A minibinder against a gamma-butyrobetaine hydroxylase-like N-terminal domain

The binder covers an exposed β-strand of its target, a gamma-butyrobetaine hydroxylase-like N-terminal domain-containing protein from Pseudomonadota, together with part of a second strand and a histidine-bearing loop. The binder, 64 residues long, lays its own third strand along the exposed one, backbone to backbone. All structures here are predictions, and every change in binding is a computer model's assessment of them, with nothing measured.

Target sequence: MADQQAAAAAPQSLTVHGASRVLEIAFDDGASFRIPFELLRVYSPSAEVQGHGPGQEVLQTGKRDVQITAIEPVGHYAIKPVFSDGHQSGLFTWPYLYRLGRDQESLWQQYLQRLADAGLDRDAPMPAARSGGAGAGGGCGTH

Starting binder: MFKEKSLEVKKIKDGYYIVLYMIDEDGDELEIYIFFPKREPTKEDIIKQLEKRGLLKEFEEFLQ

Here is the predicted structure of the unmutated complex.
Amino acid sequence: MADQQAAAAAPQSLTVHGASRVLEIAFDDGASFRIPFELLRVYSPSAEVQGHGPGQEVLQTGKRDVQITAIEPVGHYAIKPVFSDGHQSGLFTWPYLYRLGRDQESLWQQYLQRLADAGLDRDAPMPAARSGGAGAGGGCGTH
Amino acid sequence: MFKEKSLEVKKIKDGYYIVLYMIDEDGDELEIYIFFPKREPTKEDIIKQLEKRGLLKEFEEFLQ
């Protein structure tokens, strides 16, 4: 269930720290988070990453050094970061960013567990055409 | 002291934001997005945000 408190919070500001590769977000409820670009990238709420439903997520690897080269604010409810690997299809709403910031330690451990379960190194190259992942028979609807 | 600086006010459908760009003395690039929902920020609004962050003197040249 979505956190009602996170759904109500809106950011006062965002700071893109290029050298440390973190997005700093100050929310109007007083919460402040520093979220690594890599975490944002591997949890991007795009079909490329999330697939078409539960269990269809595409495990992201090789994103340790990703940069955010631009941010497009969308209304007053979301941003679309442009990542240095060309990914720009993720619409990060304020509640989603709040959740990522609040739960980032847990989400990072879950990501590491997914890598371990798949037998993949965090720094492995992305297998865009990879058929090698165990059980990775994704019928992703890509454009 | 920051070496390169800019300040832009941007309009979006449901409000405004400003973008502060700067490169610090170590070469770190920073972009700060400050949101102003519902109405265009006045000069006073921008001054208050800069003062809050200790950046007024760095950016006052852009407020003319």

Each round makes one or two swaps in the template, meaning the best binder so far, and compares the result with it.

Round 1. F35A scores below the template. Phe35, on the binder's third strand, lies against the target's Pro11, Ser13, Leu14, Pro73 and Trp94. Alanine preserves the backbone hydrogen bonding to target Gln12 but gives up all that packing, which suggests that strand pairing cannot make up for a ring covering this largely nonpolar patch.

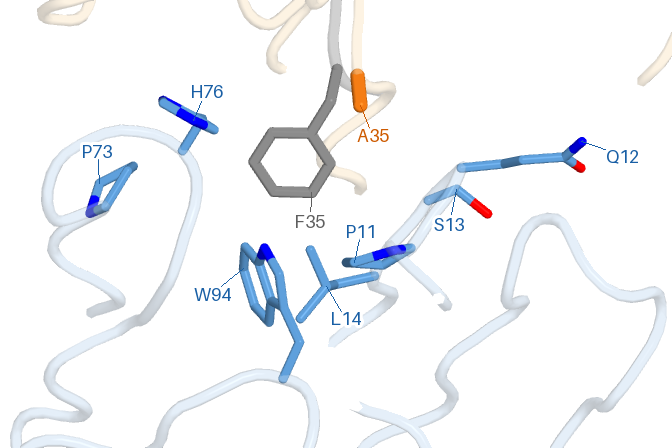
F35A beside target Pro11, Leu14, Pro73 and Trp94, with the old side chain gray, the new one orange and target residues blue. Only one of the repeated predictions is pictured each time, with dashes for its possible hydrogen bonds; the text counts only contacts that most of the models share.

Round 2. G15R and Y17M, both on the second strand, are together computed to be unfavorable. Arginine rests on the target's His76, which glycine only grazed, and methionine takes over the tyrosine's contact with target Pro73. Meanwhile binder Ile12 moves from His76 to Pro73, and Phe35 loses Pro73. Either swap could be responsible.

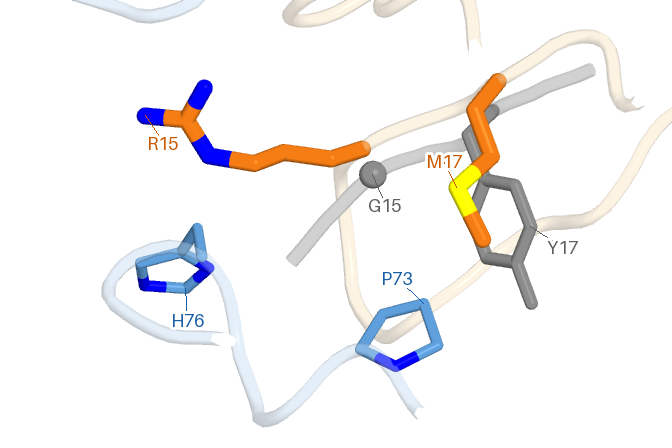
G15R and Y17M with target Pro73 and His76.

Round 3. With Y33E, the modelled interaction gets much weaker. Binder Tyr33 pairs its backbone with the target's Leu14 and lays its ring on Ile71. The glutamate variant cannot be placed on the target with confidence, plausibly because a charged group is a poor cover for a hydrocarbon surface.

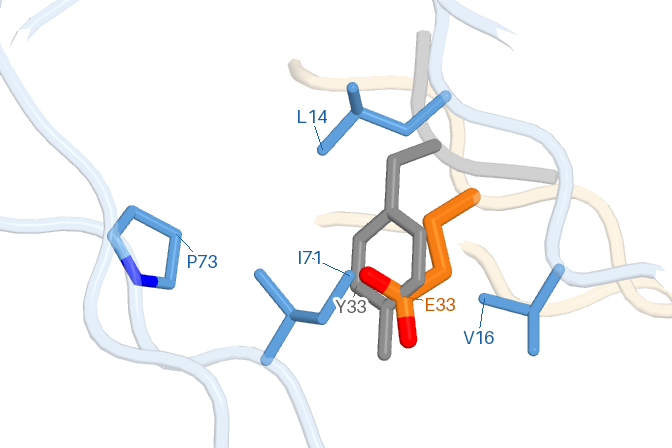
Y33E with target Leu14, Val16, Ile71 and Pro73.

Round 4. F35Y is predicted to destabilize the complex severely. The swap adds only a hydroxyl to the ring that packs among the target's Pro11, Leu14 and Trp94, yet no reliable binding geometry emerges. The site may lack room for the oxygen, or a hydrogen-bond partner for it.

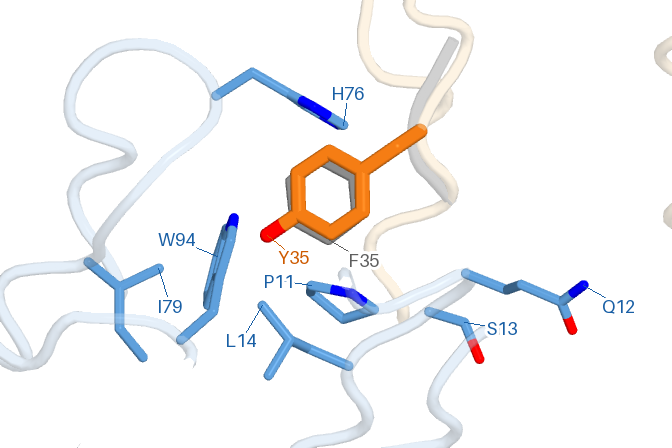
F35Y with target Pro11, Leu14, Ile79 and Trp94.

Round 5. Y33S scores far below the template, and the binder's position on the target becomes uncertain. Serine is neutral and retains a hydroxyl, but is too short to replace the ring on target Ile71. Taken with the glutamate result, this points to loss of the ring as a problem in its own right.

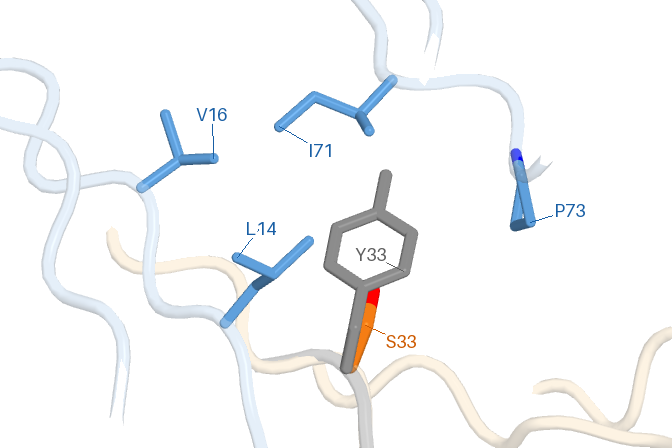
Y33S with target Leu14, Val16, Ile71 and Pro73.

Round 6. G15N weakens the modelled interaction. Where glycine hardly reached the target, asparagine packs on His76 and hydrogen-bonds to it and to the Gly75 backbone. Elsewhere, binder Ile12 trades His76 for Pro73, Glu31 stops packing on target Val16, and Phe35 leaves Pro73. The new bonds may not repay these losses and the cost of stripping water from an amide.

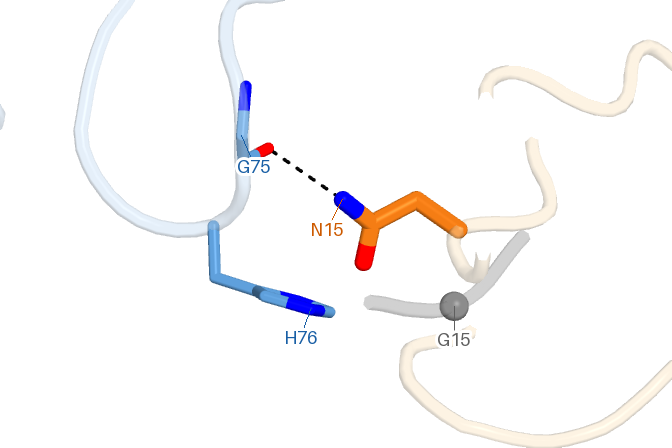
G15N with target Gly75 and His76.

Round 7. I12V with E29F is computed to be strongly unfavorable. On the binder's first strand, the shorter valine loses isoleucine's contact with target His76. Phe29 keeps the glutamate's backbone pairing with target Gly18 but finds no packing for its ring. Binder Phe35 also loses Ser13 and Pro73, so the disturbance spreads, though neither swap can be singled out.

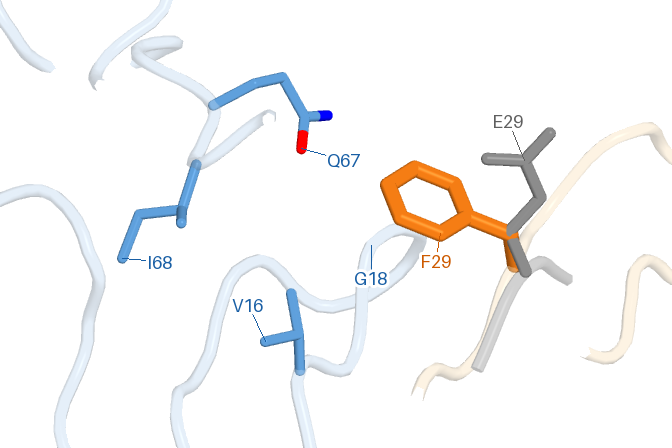
E29F with target Val16, Gly18, Gln67 and Ile68.

Round 8. F36R is predicted to destabilize the complex. Binder Phe36 only brushes the target's His76, arginine makes no lasting contact, and binder Ile12 comes away from His76. These small changes explain little; the phenylalanine may chiefly support the binder's own fold.

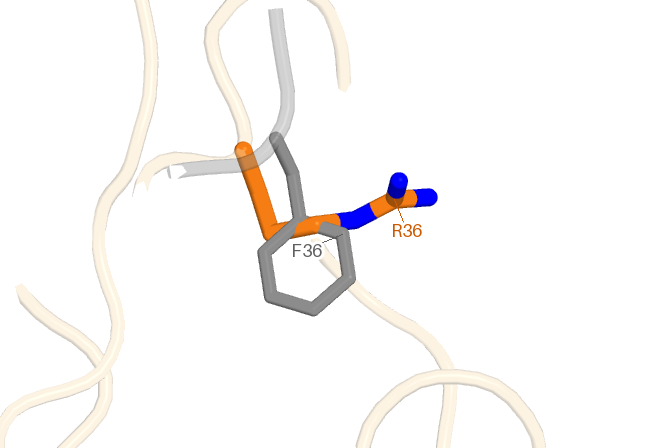
F36R, with no target residue near enough to be drawn.

Round 9. E31L scores above the template and is carried forward. Both glutamate and leucine pair with the backbone of target Val16 and pack against that residue. No contact is gained, and binder Phe35 even loses Trp94. The likely benefit is chemical: an uncharged side chain replaces a carboxylate that is costly to shield from water beside a valine.

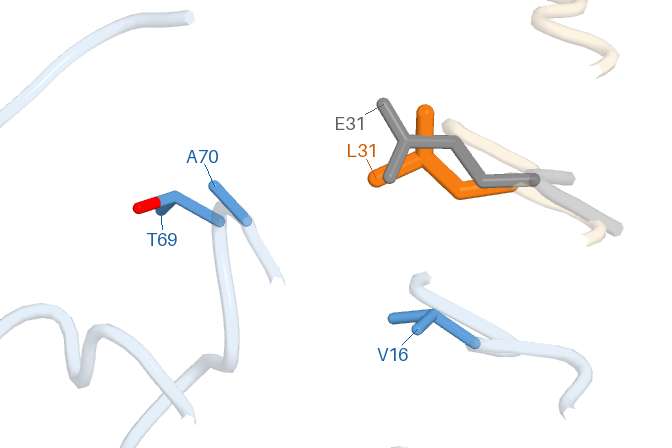
E31L with target Val16, Thr69 and Ala70.

Round 10. Y33S combined with P37S makes the modelled interaction much weaker. In the current template, Tyr33 also hydrogen-bonds to the backbone of target Ile71. Serine gives up both Ile71 and the Leu14 pairing, engaging target Thr15 instead. The binder shifts, and its Glu29 unpairs from Gly18. Neither proline nor serine at loop position 37 holds a steady contact, and Y33S alone already carried a large penalty in round 5.

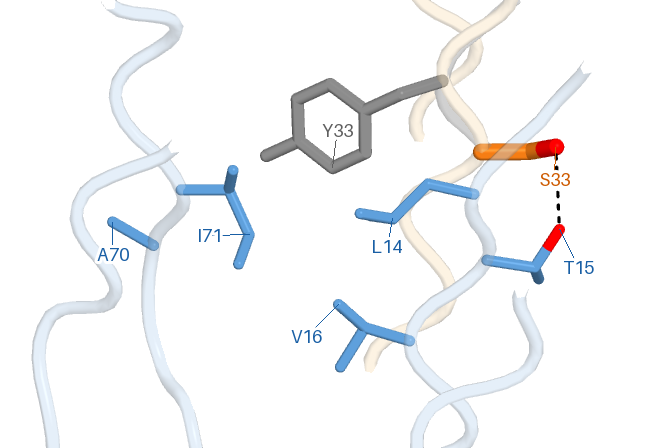
Y33S with target Leu14, Thr15, Val16 and Ile71.

Round 11. Y17R is computed to be highly unfavorable. Arginine still lies on the target's Pro73, as tyrosine did, while binder Phe35 loses that proline and Tyr33 gains packing on Leu14. Aromatic faces stack well on proline, and a flexible, charged chain is probably a poor substitute even when it touches the same spot.

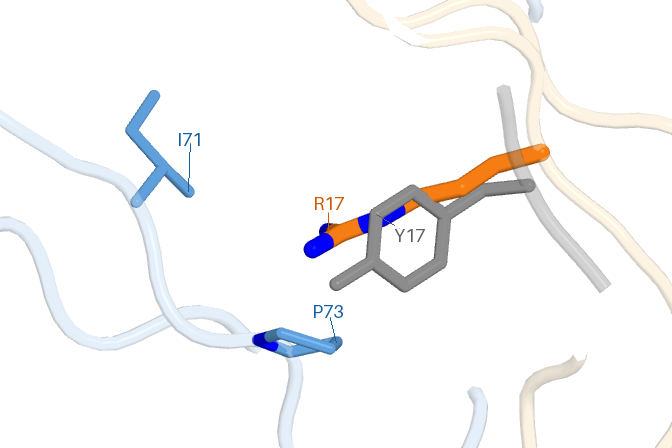
Y17R with target Ile71 and Pro73.

Round 12. P37I falls far below the template in score, leaving no dependable model of the complex. Binder Pro37 touched target His76 in the starting design but has no steady contact in this template, so lost packing does not account for the result. Proline may instead set the shape of the loop that follows the pairing strand.

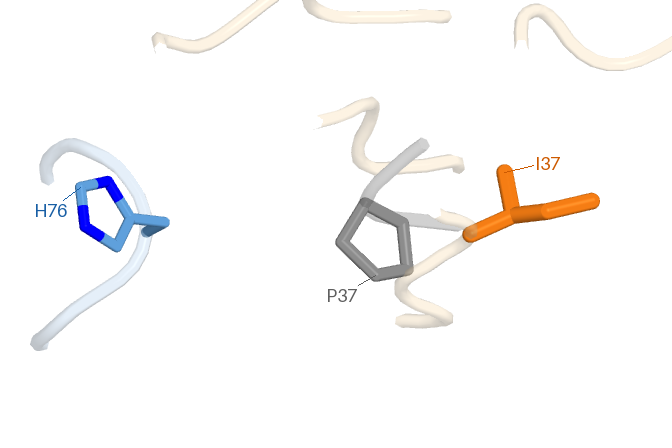
P37I with target His76.

Round 13. L30I is predicted to stabilize the complex, and joins Leu31 in the template. Binder Leu30 packs on the target's Thr15 and His17, whereas isoleucine only skims Thr15 and Val16. The contacts do not explain the gain. One possibility is that isoleucine, whose β-branched side chain favors strands, steadies the binder's pairing edge.

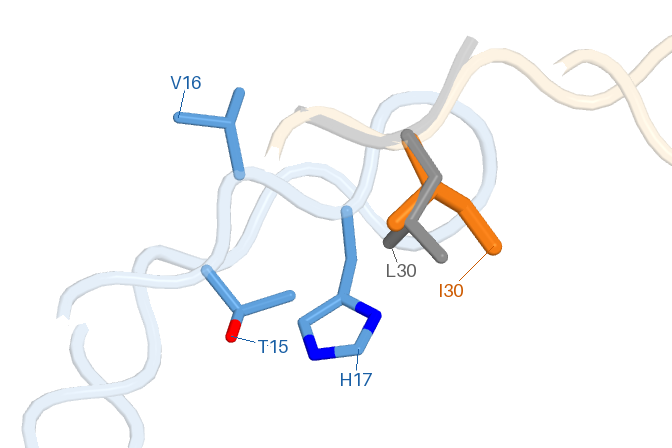
L30I with target Thr15, Val16 and His17.

Round 14. Y17E with F35R is predicted to be strongly destabilizing. Glutamate scarcely reaches the target's Pro73, on which tyrosine rested. Arginine keeps the Gln12 pairing and hydrogen-bonds to the target's Gly75 backbone, but abandons the phenylalanine's packing on Pro11, Gln12, Leu14 and Pro73. Both swaps put charge where a ring covered nonpolar surface, so both may contribute.

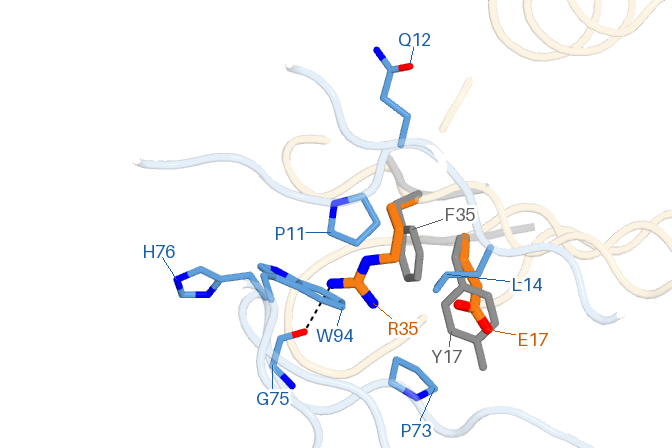
F35R and Y17E with target Pro11, Leu14, Pro73 and Gly75.

Round 15. K13N with L31H scores about level with the template, which stays as it is. In a binder loop, Lys13 has a backbone hydrogen bond to target His76, while asparagine merely brushes Gly75. Binder Asp14 loses its packing on His76, and Ile12 gains Pro73, Val74 and Gly75. His31 keeps leucine's pairing and packing with target Val16. Unless the swaps offset each other, position 31 tolerates a more polar residue that is mostly uncharged.

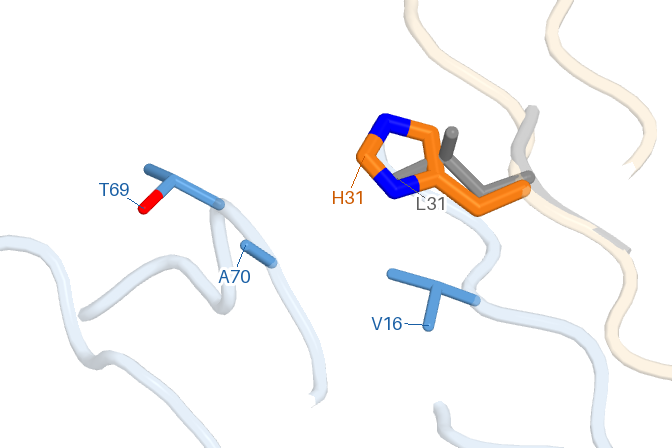
L31H with target Val16, Thr69 and Ala70.

Round 16. Under I32L and Y33K, the modelled interaction weakens sharply. In the template, Ile32 packs on the target's Thr15 and Tyr33 engages Leu14 and Ile71; the variant has no trustworthy placement. Lysine is the likelier cause, given the other replacements of Tyr33, but the leucine's effect is not separated from it.

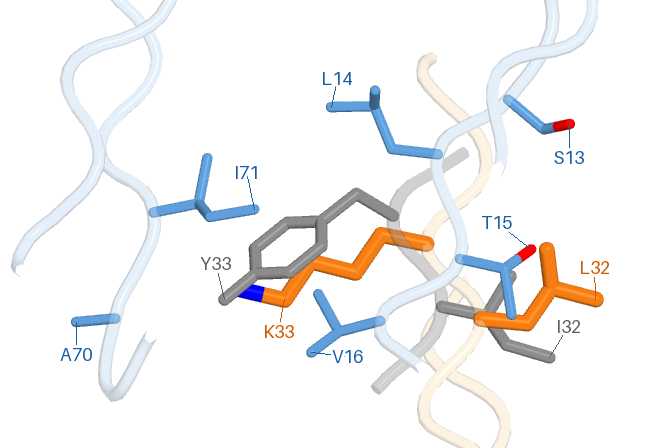
Y33K and I32L with target Leu14, Thr15, Val16 and Ile71.

Round 17. D28Q with F35T is computed to be unfavorable. Glutamine rests on target Ala19 just as aspartate did. Threonine keeps the Gln12 pairing and adds hydrogen bonds to the target backbone at Pro11 and Gln12, but lacks the phenylalanine's packing on Pro11, Leu14 and Pro73. As with alanine, the uncovered patch is a plausible cause, although the glutamine may play a part.

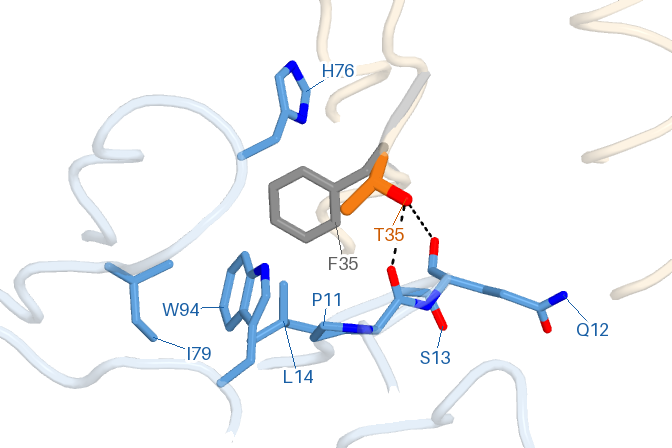
F35T with target Pro11, Gln12, Leu14 and Trp94.

Round 18. G15L with D26N strengthens the modelled interaction, and both swaps are kept. Leucine packs on the target's His76, which glycine hardly touched, while loop position 26 makes no steady contact before or after. Arginine and asparagine at position 15 also reached His76 in lower-scoring variants, so nonpolar packing may be what counts. The removal of a charge at position 26 could also contribute.

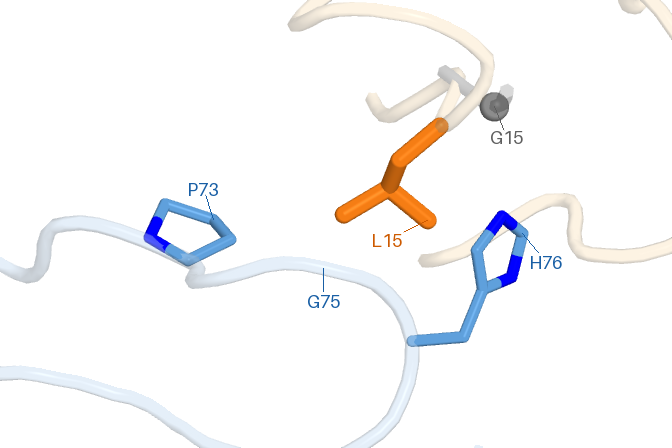
G15L with target Pro73, Gly75 and His76.

The best design overall carries G15L, D26N, L30I and E31L. It scores far above the starting binder, and its interface is predicted with confidence.

Final binder: MFKEKSLEVKKIKDLYYIVLYMIDENGDEILIYIFFPKREPTKEDIIKQLEKRGLLKEFEEFLQ

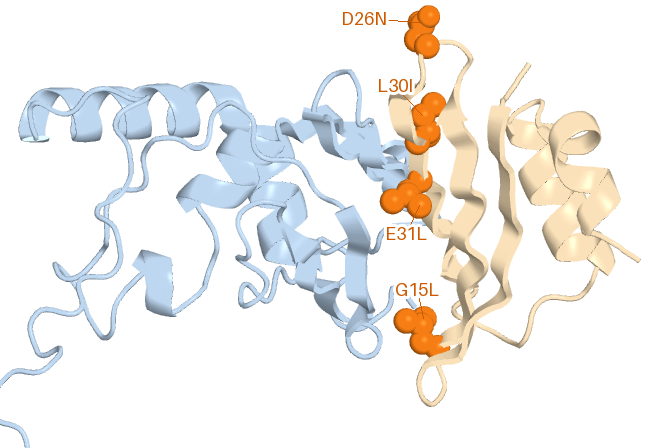
The final complex, with the target pale blue, the binder pale orange and the side chains that differ from the start as orange spheres.

The predictions favor a binder that pairs its backbone at positions 29, 31, 33 and 35 with the target's Gly18, Val16, Leu14 and Gln12, and covers the adjoining nonpolar surface with rings. They call for phenylalanine at 35 against Pro11, Leu14 and Pro73, tyrosine at 33 on Ile71, and tyrosine at 17 on Pro73. Beside target Val16, position 31 does better with leucine than glutamate, and histidine may also serve. Isoleucine is preferred to leucine at 30, and leucine at 15 appears to suit target His76, though it is seen only together with Asn26.

The same predictions argue against small or charged replacements for the rings, against even an added hydroxyl at 35, and against asparagine at 15. They also favor keeping binder Phe36 and Pro37, despite how little these touch the target. On this surface, extra hydrogen bonds are not expected to make up for lost packing.